An arginine on a loop marked one end of this site on DprA, a DNA-protecting protein from the Patescibacteria group. Beyond it, target helices presented alanines, leucines and phenylalanines, bordered by asparagines. All structures and outcomes described here were computed predictions, not laboratory measurements.

The target sequence was: MKYLITGLLDKKASGYPKNLSGLIDPPEIYVKGEIRAEDQMAIAVVGTRNPSKYGMEMAKIFTRALASNGVTIVSGLARGVDTIAHKTALDVSGRTIAVFGSGLNIIYPPENRKLADRILENGALISEFPEDTKPLPKNFLARNRIISGLSLGVLVIEGGNRSGTLSTAAHAANQGREVFAIPGRVDNPASFAPNFLIENGAKMVRTPKDILDAFV

The starting minibinder was: MEDLEDELDEYFDEAAEKVREFEEELEENDDSNISEESLREYDEFFIAFMRLMLWYAQNDVSNDEEDRKMLSIFKRIFRVIIRVRRRAR

Backbone model:
């Protein structure tokens, strides 16, 4: 085992992510891999577990541009958009952080075990849960506040009306972080979350530059 | 269990009333002058709403009306948050 899970870190610990320490109620977390100072420049990329062709392409284009410009990519290791975001960041030698809804000994979904191993080589795995905590639905929803809390903003690509991406967007807004969304076709059910968020105050983005310029 | 839909309706009514209170506070005050007390009450409300979203997701209530109610409250909360956070910058 090359990597060890840390003891429980609070906001005073060396290596605690700076963006989390600024929250009103900073979570205590476990870390596997390495958190670096440069990870303060982070954007979460989130979306549906079943993206359309368009959603997959947008995830690749935006993540590639962000990661190539030194932005750390945060996501939840879920199927779909999360997986694409992590892989794309690593493919351009960028950093990425996965936030677990389980303990760090439990890789969920199981097919992302190899991806989790890749992330450790250029990023970190984070969880607020003890190392053998099972992947319960309630824990995934609770985890979303850490995804947004690590990030300066959240990019929503695709999601339905019950999608966890709405939860992540709400947390981001409440934490004073930017919410970005890529508009989708009105005849695609997966366009609901991004279009709904844009309609209600999230920033519409058409190119990666729209995100990069927000942080110059 | 009694009627889950009646219990959920009570949660929605409570959430809608609280959101209305914050919307009225924003209309009555300059957003930059929102008191610490009001922000603290807002934070408690946000936590309660996120718990409601969790309960709703866990109970698999397949009902278009309840979906519309949940989304209606979400958009009002989201708009309130955006107004508060943008004016504080």
């Amino acid at each position: 085992m090359k990597y060890l899970i840390t003891g429980l870190l609070d906001k005073k610990a060396s290596g605690y992510p700076k963006n989390l320490s600024g929250l009103i109620d900073p979570p205590e977390i476990y870390v596997k891999g390495e958190i670096r100072a440069e990870d303060q420049m982070a954007i979460a990329v989130v979306g549906t577990r079943n993206p359309s062709k368009y959603g997959m392409e947008m995830a690749k284009i935006f993540t590639r541009a962000l990661a190539s410009n030194g932005v750390t990519i945060v996501s939840g290791l879920a199927r779909g958009v999360d997986t694409i975001a992590h892989k794309t960041a690593l493919d351009v030698s960028g950093r990425t952080i996965a936030v677990f809804g389980s303990g760090l000994n439990i890789i969920y979904p199981p097919e992302n075990r190899k991806l989790a191993d890749r992330i450790l080589e250029n990023g970190a795995l984070i969880s607020e849960f003890p190392e053998d905590t099972k992947p319960l639905p309630k824990n995934f929803l609770a985890r979303n506040r850490i995804i947004s809390g690590l990030s300066l903003g959240v990019l929503v690509i695709e999601g339905g009306n019950r999608s966890g991406t709405l939860s992540t967007a709400a947390h981001a807004a409440n934490q004073g972080r930017e919410v970005f969304a890529i508009p989708g076709r009105v005849d695609n059910p997966a366009s609901f979350a991004p279009n709904f968020l844009i309609e209600n105050g999230a920033k519409m983005v058409r190119t990666p530059k729209d995100i990069l310029d927000a942080f110059v | 269990m009694e009627d889950l839909e009646d219990e959920l309706d009570e949660y929605f009514d409570e959430a809608a009333e609280k959101v209305r209170e914050f919307e009225e506070e924003l209309e009555e005050n300059d957003d930059s002058n929102i008191s610490e007390e009001s922000l603290r009450e807002y934070d408690e409300f946000f936590i309660a709403f996120m718990r409601l979203m969790l309960w709703y997701a866990q109970n698999d209530v397949s009902n278009d009306e309840e979906d519309r109610k949940m989304l209606s409250i979400f958009k009002r909360i989201f708009r309130v948050i955006i107004r508060v956070r943008r004016r504080a910058r």

Binder positions ran to 89, so all higher numbers below belong to the target. The binder's second helix placed F46, M50 and L54 against the target and Y56 against the arginine, R162. Its third helix laid L71, F74 and F78 along the nonpolar surface, flanked by a D67 salt bridge to R162 and an R79 hydrogen bond to N200. Each mutant was made from the template, the best design up to that point.

The D9Y/D64A/L71F/R79A mutant was predicted to lose much of its affinity. No reliable complex emerged. L71 had rested against N161, F192 and F196, and alanine could not reproduce the R79 hydrogen bond, while neither aspartate had made a lasting contact. The cause remained unresolved, and the starting design stayed the template.

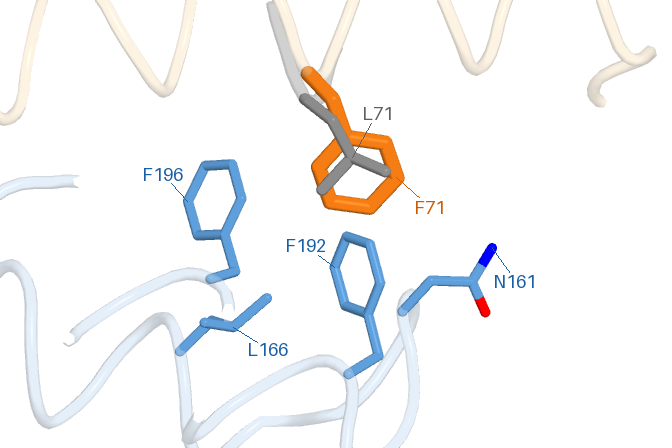
L71F is shown beside target N161, L166, F192 and F196, with the old side chain gray, the new one orange and target residues blue. Dashes in these pictures mark polar contacts in a single prediction; the text follows the consensus of the predictions, so the two can differ.

Engagement by the M53L/A57L/L71F/R85H mutant was expected to intensify, and it became the template. F71 kept the leucine's partners and added L166, showing that the ring itself could be accommodated. L57 lay against L141 and R162, where alanine had only grazed L141, and L53 settled against S167. H85 preserved the hydrogen bond to the N174 backbone. Fuller packing plausibly helped, although no single replacement could be credited.

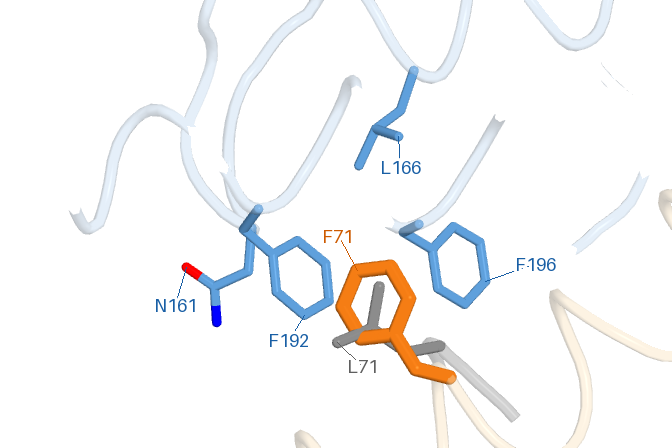
L71F is shown among target N161, L166, F192 and F196.

Introducing L57E/F71I/F78L/R79D sharply lowered predicted affinity. The binder had no dependable placement. The replacements put a charge where L57 had met L141, removed two aromatic rings and exchanged the arginine bonded to N200 for a short acid. Any of these could have contributed.

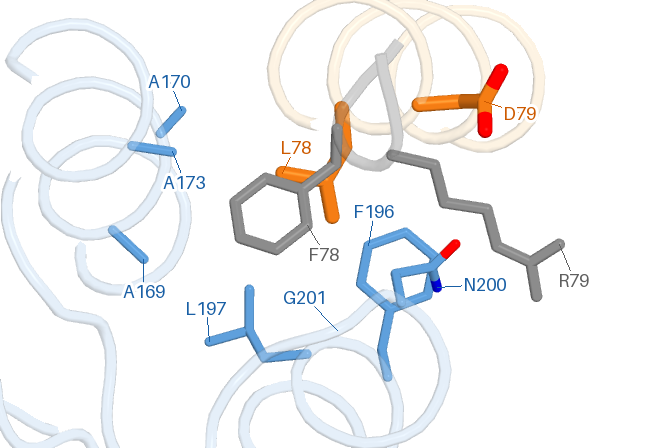
F78L and R79D are shown with target A169, A170, A173, F196, L197, N200 and G201.

After E21K/L54N/Y56F/S62Q, modelled binding improved, and this mutant became the template. N54 stayed against L141 and added a hydrogen bond to S167, which leucine's side chain could not supply. F56 gave up the tyrosine's hydrogen bonds to N161 and R162 but still leaned on the arginine. Q62 only brushed that loop, and position 21 stayed out of the interface. Pairing an amide with the serine may have helped, but was not tested alone.

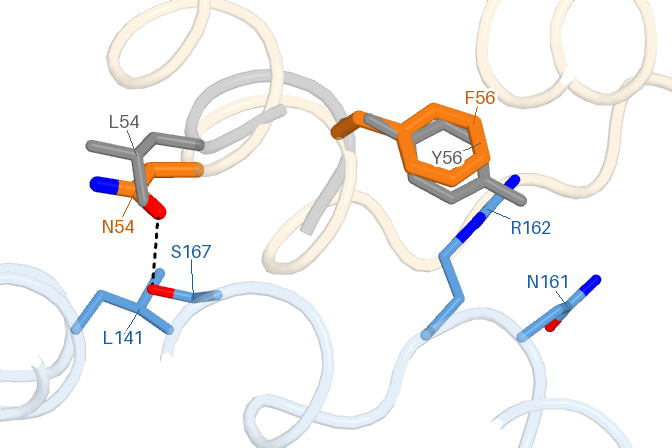
Y56F and L54N are shown with target L141, N161, R162 and S167.

The N54F/Q58M/F78L/R79K replacements greatly reduced computed affinity. F78 had reached A169, A173, V179, L197, N200 and A202, whereas leucine met only F196 and L197, suggesting that it underfilled a recess lined by small side chains. F54 forfeited the hydrogen bond to S167, and K79 scarcely reached N200. A new contact between M58 and P137 did not compensate.

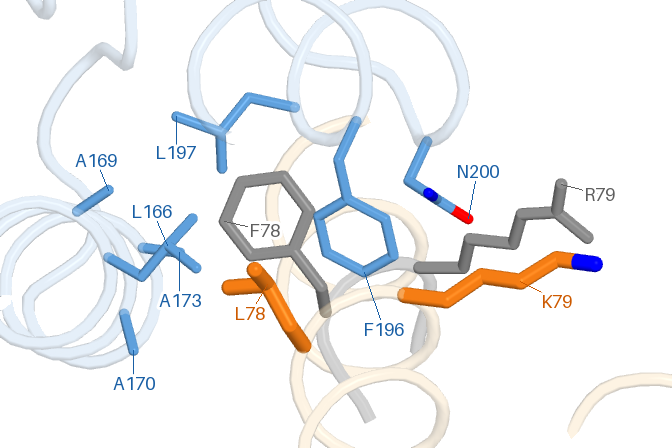
F78L and R79K are shown near target A169, A173, F196, L197 and N200.

Introducing L53K/L57I/F71L/H85M markedly decreased predicted affinity. Leucine at 71 retained only F192 of the ring's partners. M85 lay against G176 and R177 but lost the histidine's hydrogen bonds to the backbone of A173 and N174. I57 lost S167, and position 53 remained marginal. The third helix thus appeared to loosen at both ends.

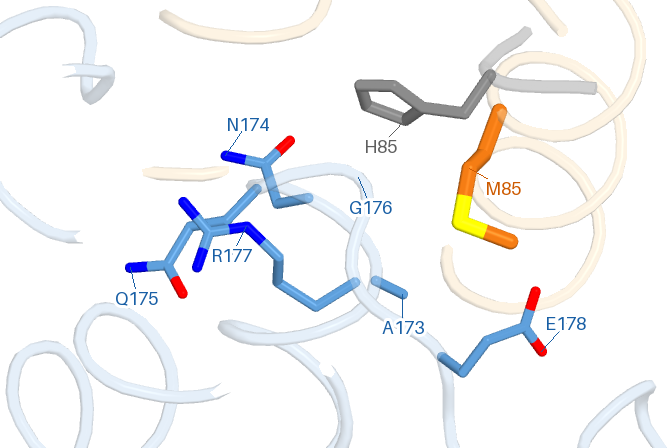
H85M is shown beside target residues A173 through E178.

The L57F/N59E/Q62E/F74M mutant was predicted to lose substantial affinity. F74 had spanned L166, A170, F196 and L197, but methionine kept only L166, and neighbouring F71 and F78 also lost contacts. F57 left L141 and S167 for S163 and L166. E59 retained the backbone hydrogen bond to R162, yet neither new glutamate formed a salt bridge with it. Poorer nonpolar packing was a likely explanation.

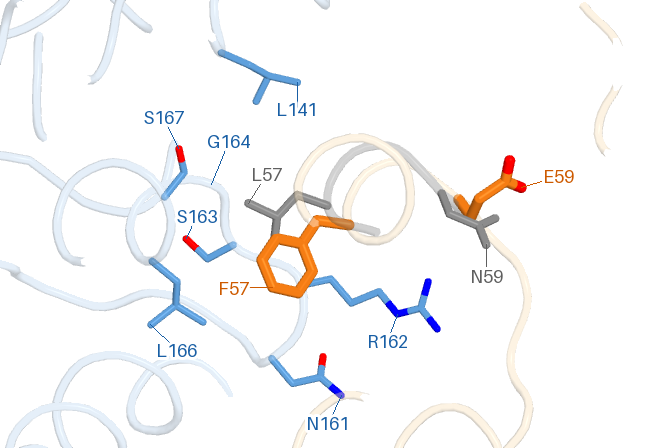
L57F and N59E are shown with target L141, R162, S163, L166 and S167.

Engagement by the F46K/D67N/F74Q/F78I mutant was expected to fade severely. No convincing arrangement was found. Polar side chains had replaced F46, formerly against A170 and N174, and the broadly packed F74. Neutral N67 could not sustain the salt bridge to R162, and position 78 lost its ring, so several supports were probably removed together.

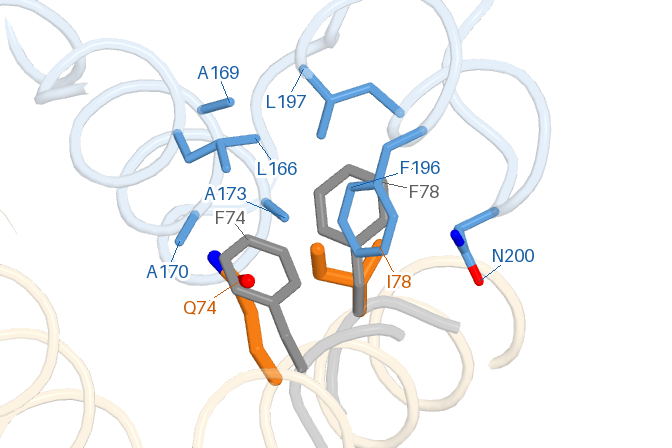
F78I and F74Q are shown with target L166, A169, A170, A173, F196, L197 and N200.

Introducing F46M/F56L/Q62L/R79E greatly lowered modelled affinity. The complex became uncertain even though the third helix kept its phenylalanines. With the rings against N174 and R162 gone and the charge beside N200 reversed, the result suggested that this aromatic row was insufficient by itself.

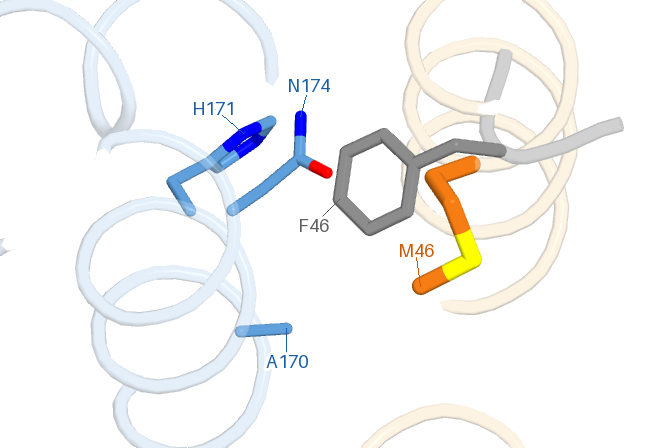
F46M is shown beside target A170, H171 and N174.

After F46M/Q62S/F71L/F78I, predicted binding deteriorated sharply. The new contacts could not be assigned reliably. Q62 had been peripheral, but the three phenylalanines had covered surface from N161 to N174 and A202. Their replacements were all hydrophobic, which implied that side-chain size and shape mattered as well as nonpolar character.

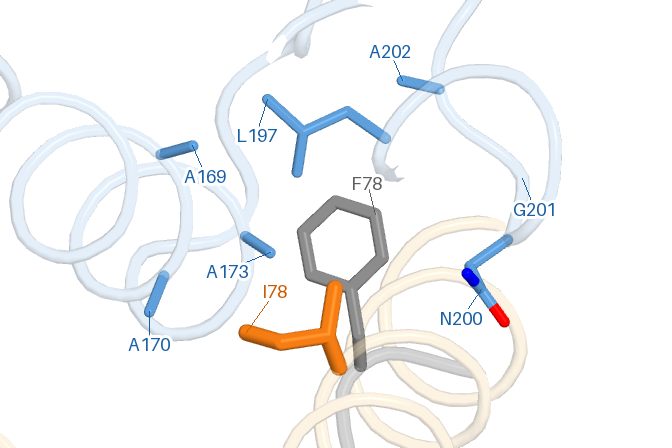
F78I is shown with target A169, A170, A173, L197, N200, G201 and A202.

The F46Y/F56Y/F74M/R79E replacements strongly reduced computed affinity. Both tyrosines gained hydrogen bonds, Y46 to H171 and the A170 backbone, and Y56 to R162. However, M74 kept only F196, and E79 let go of N200. Exposed hydrogen bonds compete with water, which may explain why they failed to offset the lost packing.

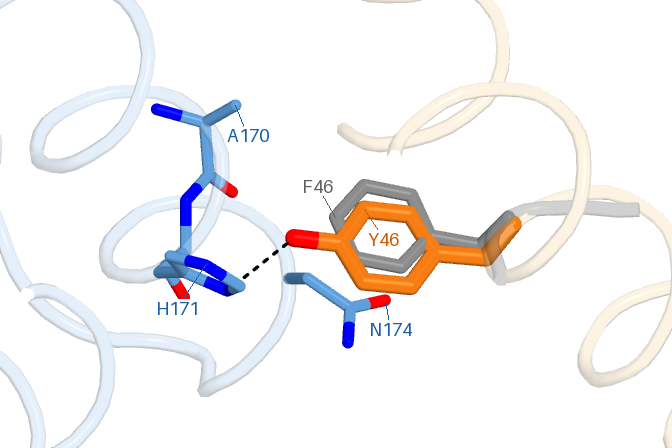
F46Y is shown beside target A170, H171 and N174.

Introducing I47A/Q58L/F78L/R79A decreased predicted affinity. Leucine at 78 again missed the alanine-lined recess, meeting F196 and N200 instead, and A79 made no stable contact. L58 added P137 and K138, while position 47 remained uninvolved. The decline was milder than in the earlier F78L mutants, so that replacement did not by itself dictate a severe loss.

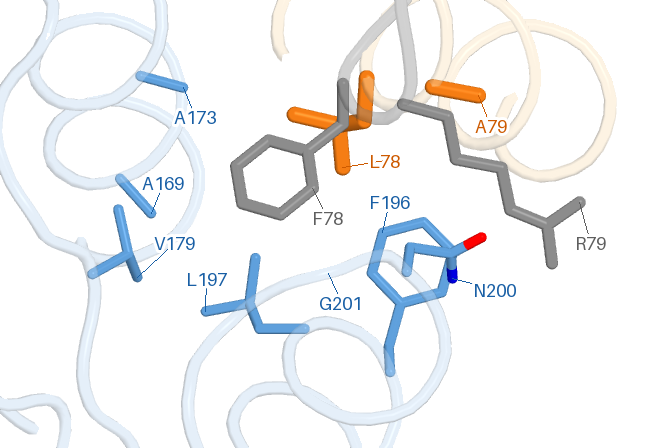
F78L and R79A are shown with target A169, A173, V179, F196, L197, N200 and G201.

The N63A/K75Q/F78M/I82H mutant was predicted to lose a great deal of affinity. It adopted no well-defined position. N63 had only skimmed R162, but K75 had lain across F196 and N200, and I82 against G201. Flexible methionine may have been a poor substitute for F78, although the changes on either side obscured its role.

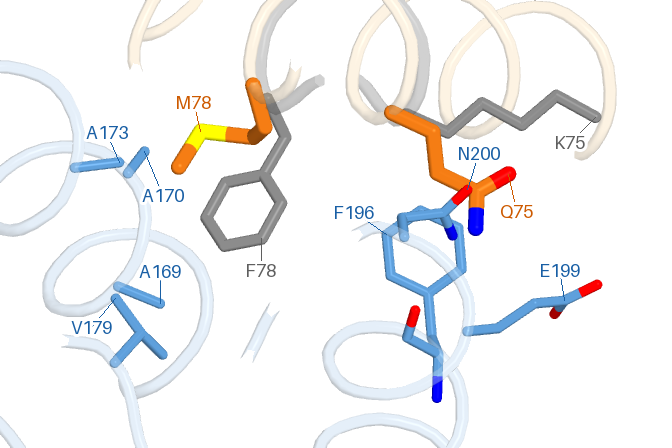
F78M and K75Q, overlaid on the template's pose, are shown with target A169, A170, A173, V179, F196, E199 and N200.

Engagement by the L53I/N59D/R79Q/I82E mutant was expected to fade. I53 made firmer contact with L166, but D59 lost the backbone hydrogen bond to R162, Q79 hardly met N200, and E82 left G201. The unchanged F74 also withdrew from L166, A170 and L197. One local gain seemed outweighed by losses across the interface.

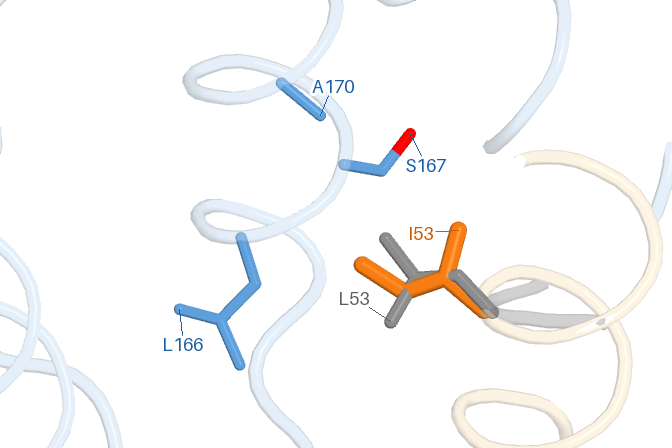
L53I is shown beside target L166, S167 and A170.

Introducing L53T/F56D/D60Q/R79T steeply lowered predicted affinity. No trustworthy complex resulted. L53 and D60 had contributed little contact, whereas F56 had rested on R162 and R79 had bonded to N200. An aspartate might seem a natural partner for arginine, but it lacks a ring's broad packing surface, a possible reason for the loss.

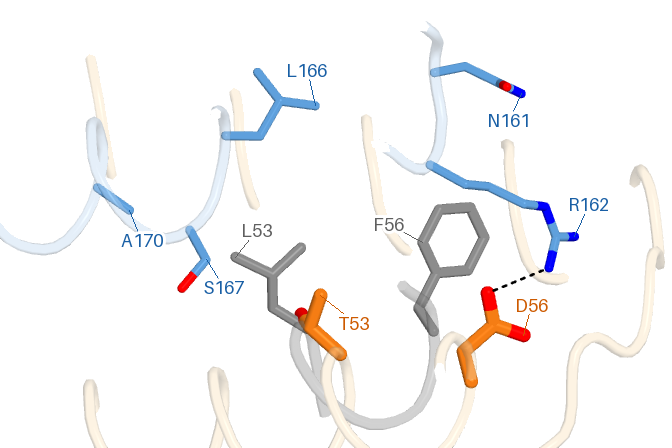
F56D and L53T are shown with target N161, R162, L166, S167 and A170.

The best design was the fourth mutant, which carried E21K/M53L/L54N/Y56F/A57L/S62Q/L71F/R85H relative to the start. It was predicted to bind far better than the starting design, with a confidently modelled interface.

Its sequence was: MEDLEDELDEYFDEAAEKVRKFEEELEENDDSNISEESLREYDEFFIAFMRLLNWFLQNDVQNDEEDRKMFSIFKRIFRVIIRVHRRAR

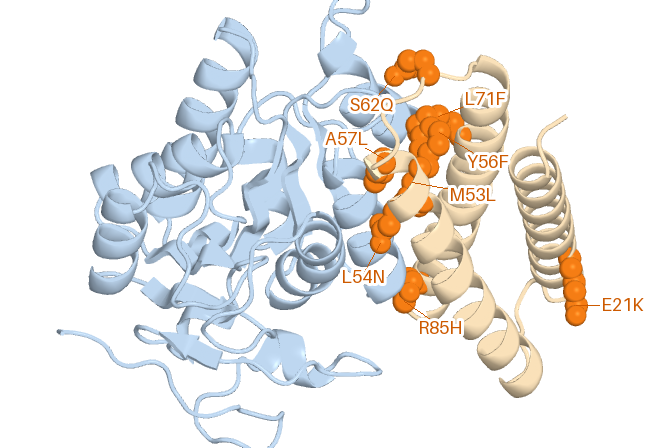
The final complex is shown with the target pale blue, the binder pale orange and side chains differing from the start as orange spheres.

The predictions favored a row of binder phenylalanines: F71 against L166, F192 and F196, F74 across L166, A170, F196 and L197, and F78 among A169, A173, V179 and A202. Around target R162, they favored packing from F56 and L57, a backbone hydrogen bond involving N59, and an acid at 67. F46 and M50 covered the surface around A170. Polar partners completed the rim, with N54 at S167, R79 at N200 and H85 at the backbone of A173 and N174. Because replacements always came in groups, these individual preferences remained inferences. The changes to avoid were aliphatic or polar substitutes for the three central rings, acids at 56, 57 or 79, and trades of broad packing for extra hydrogen bonds at the edge.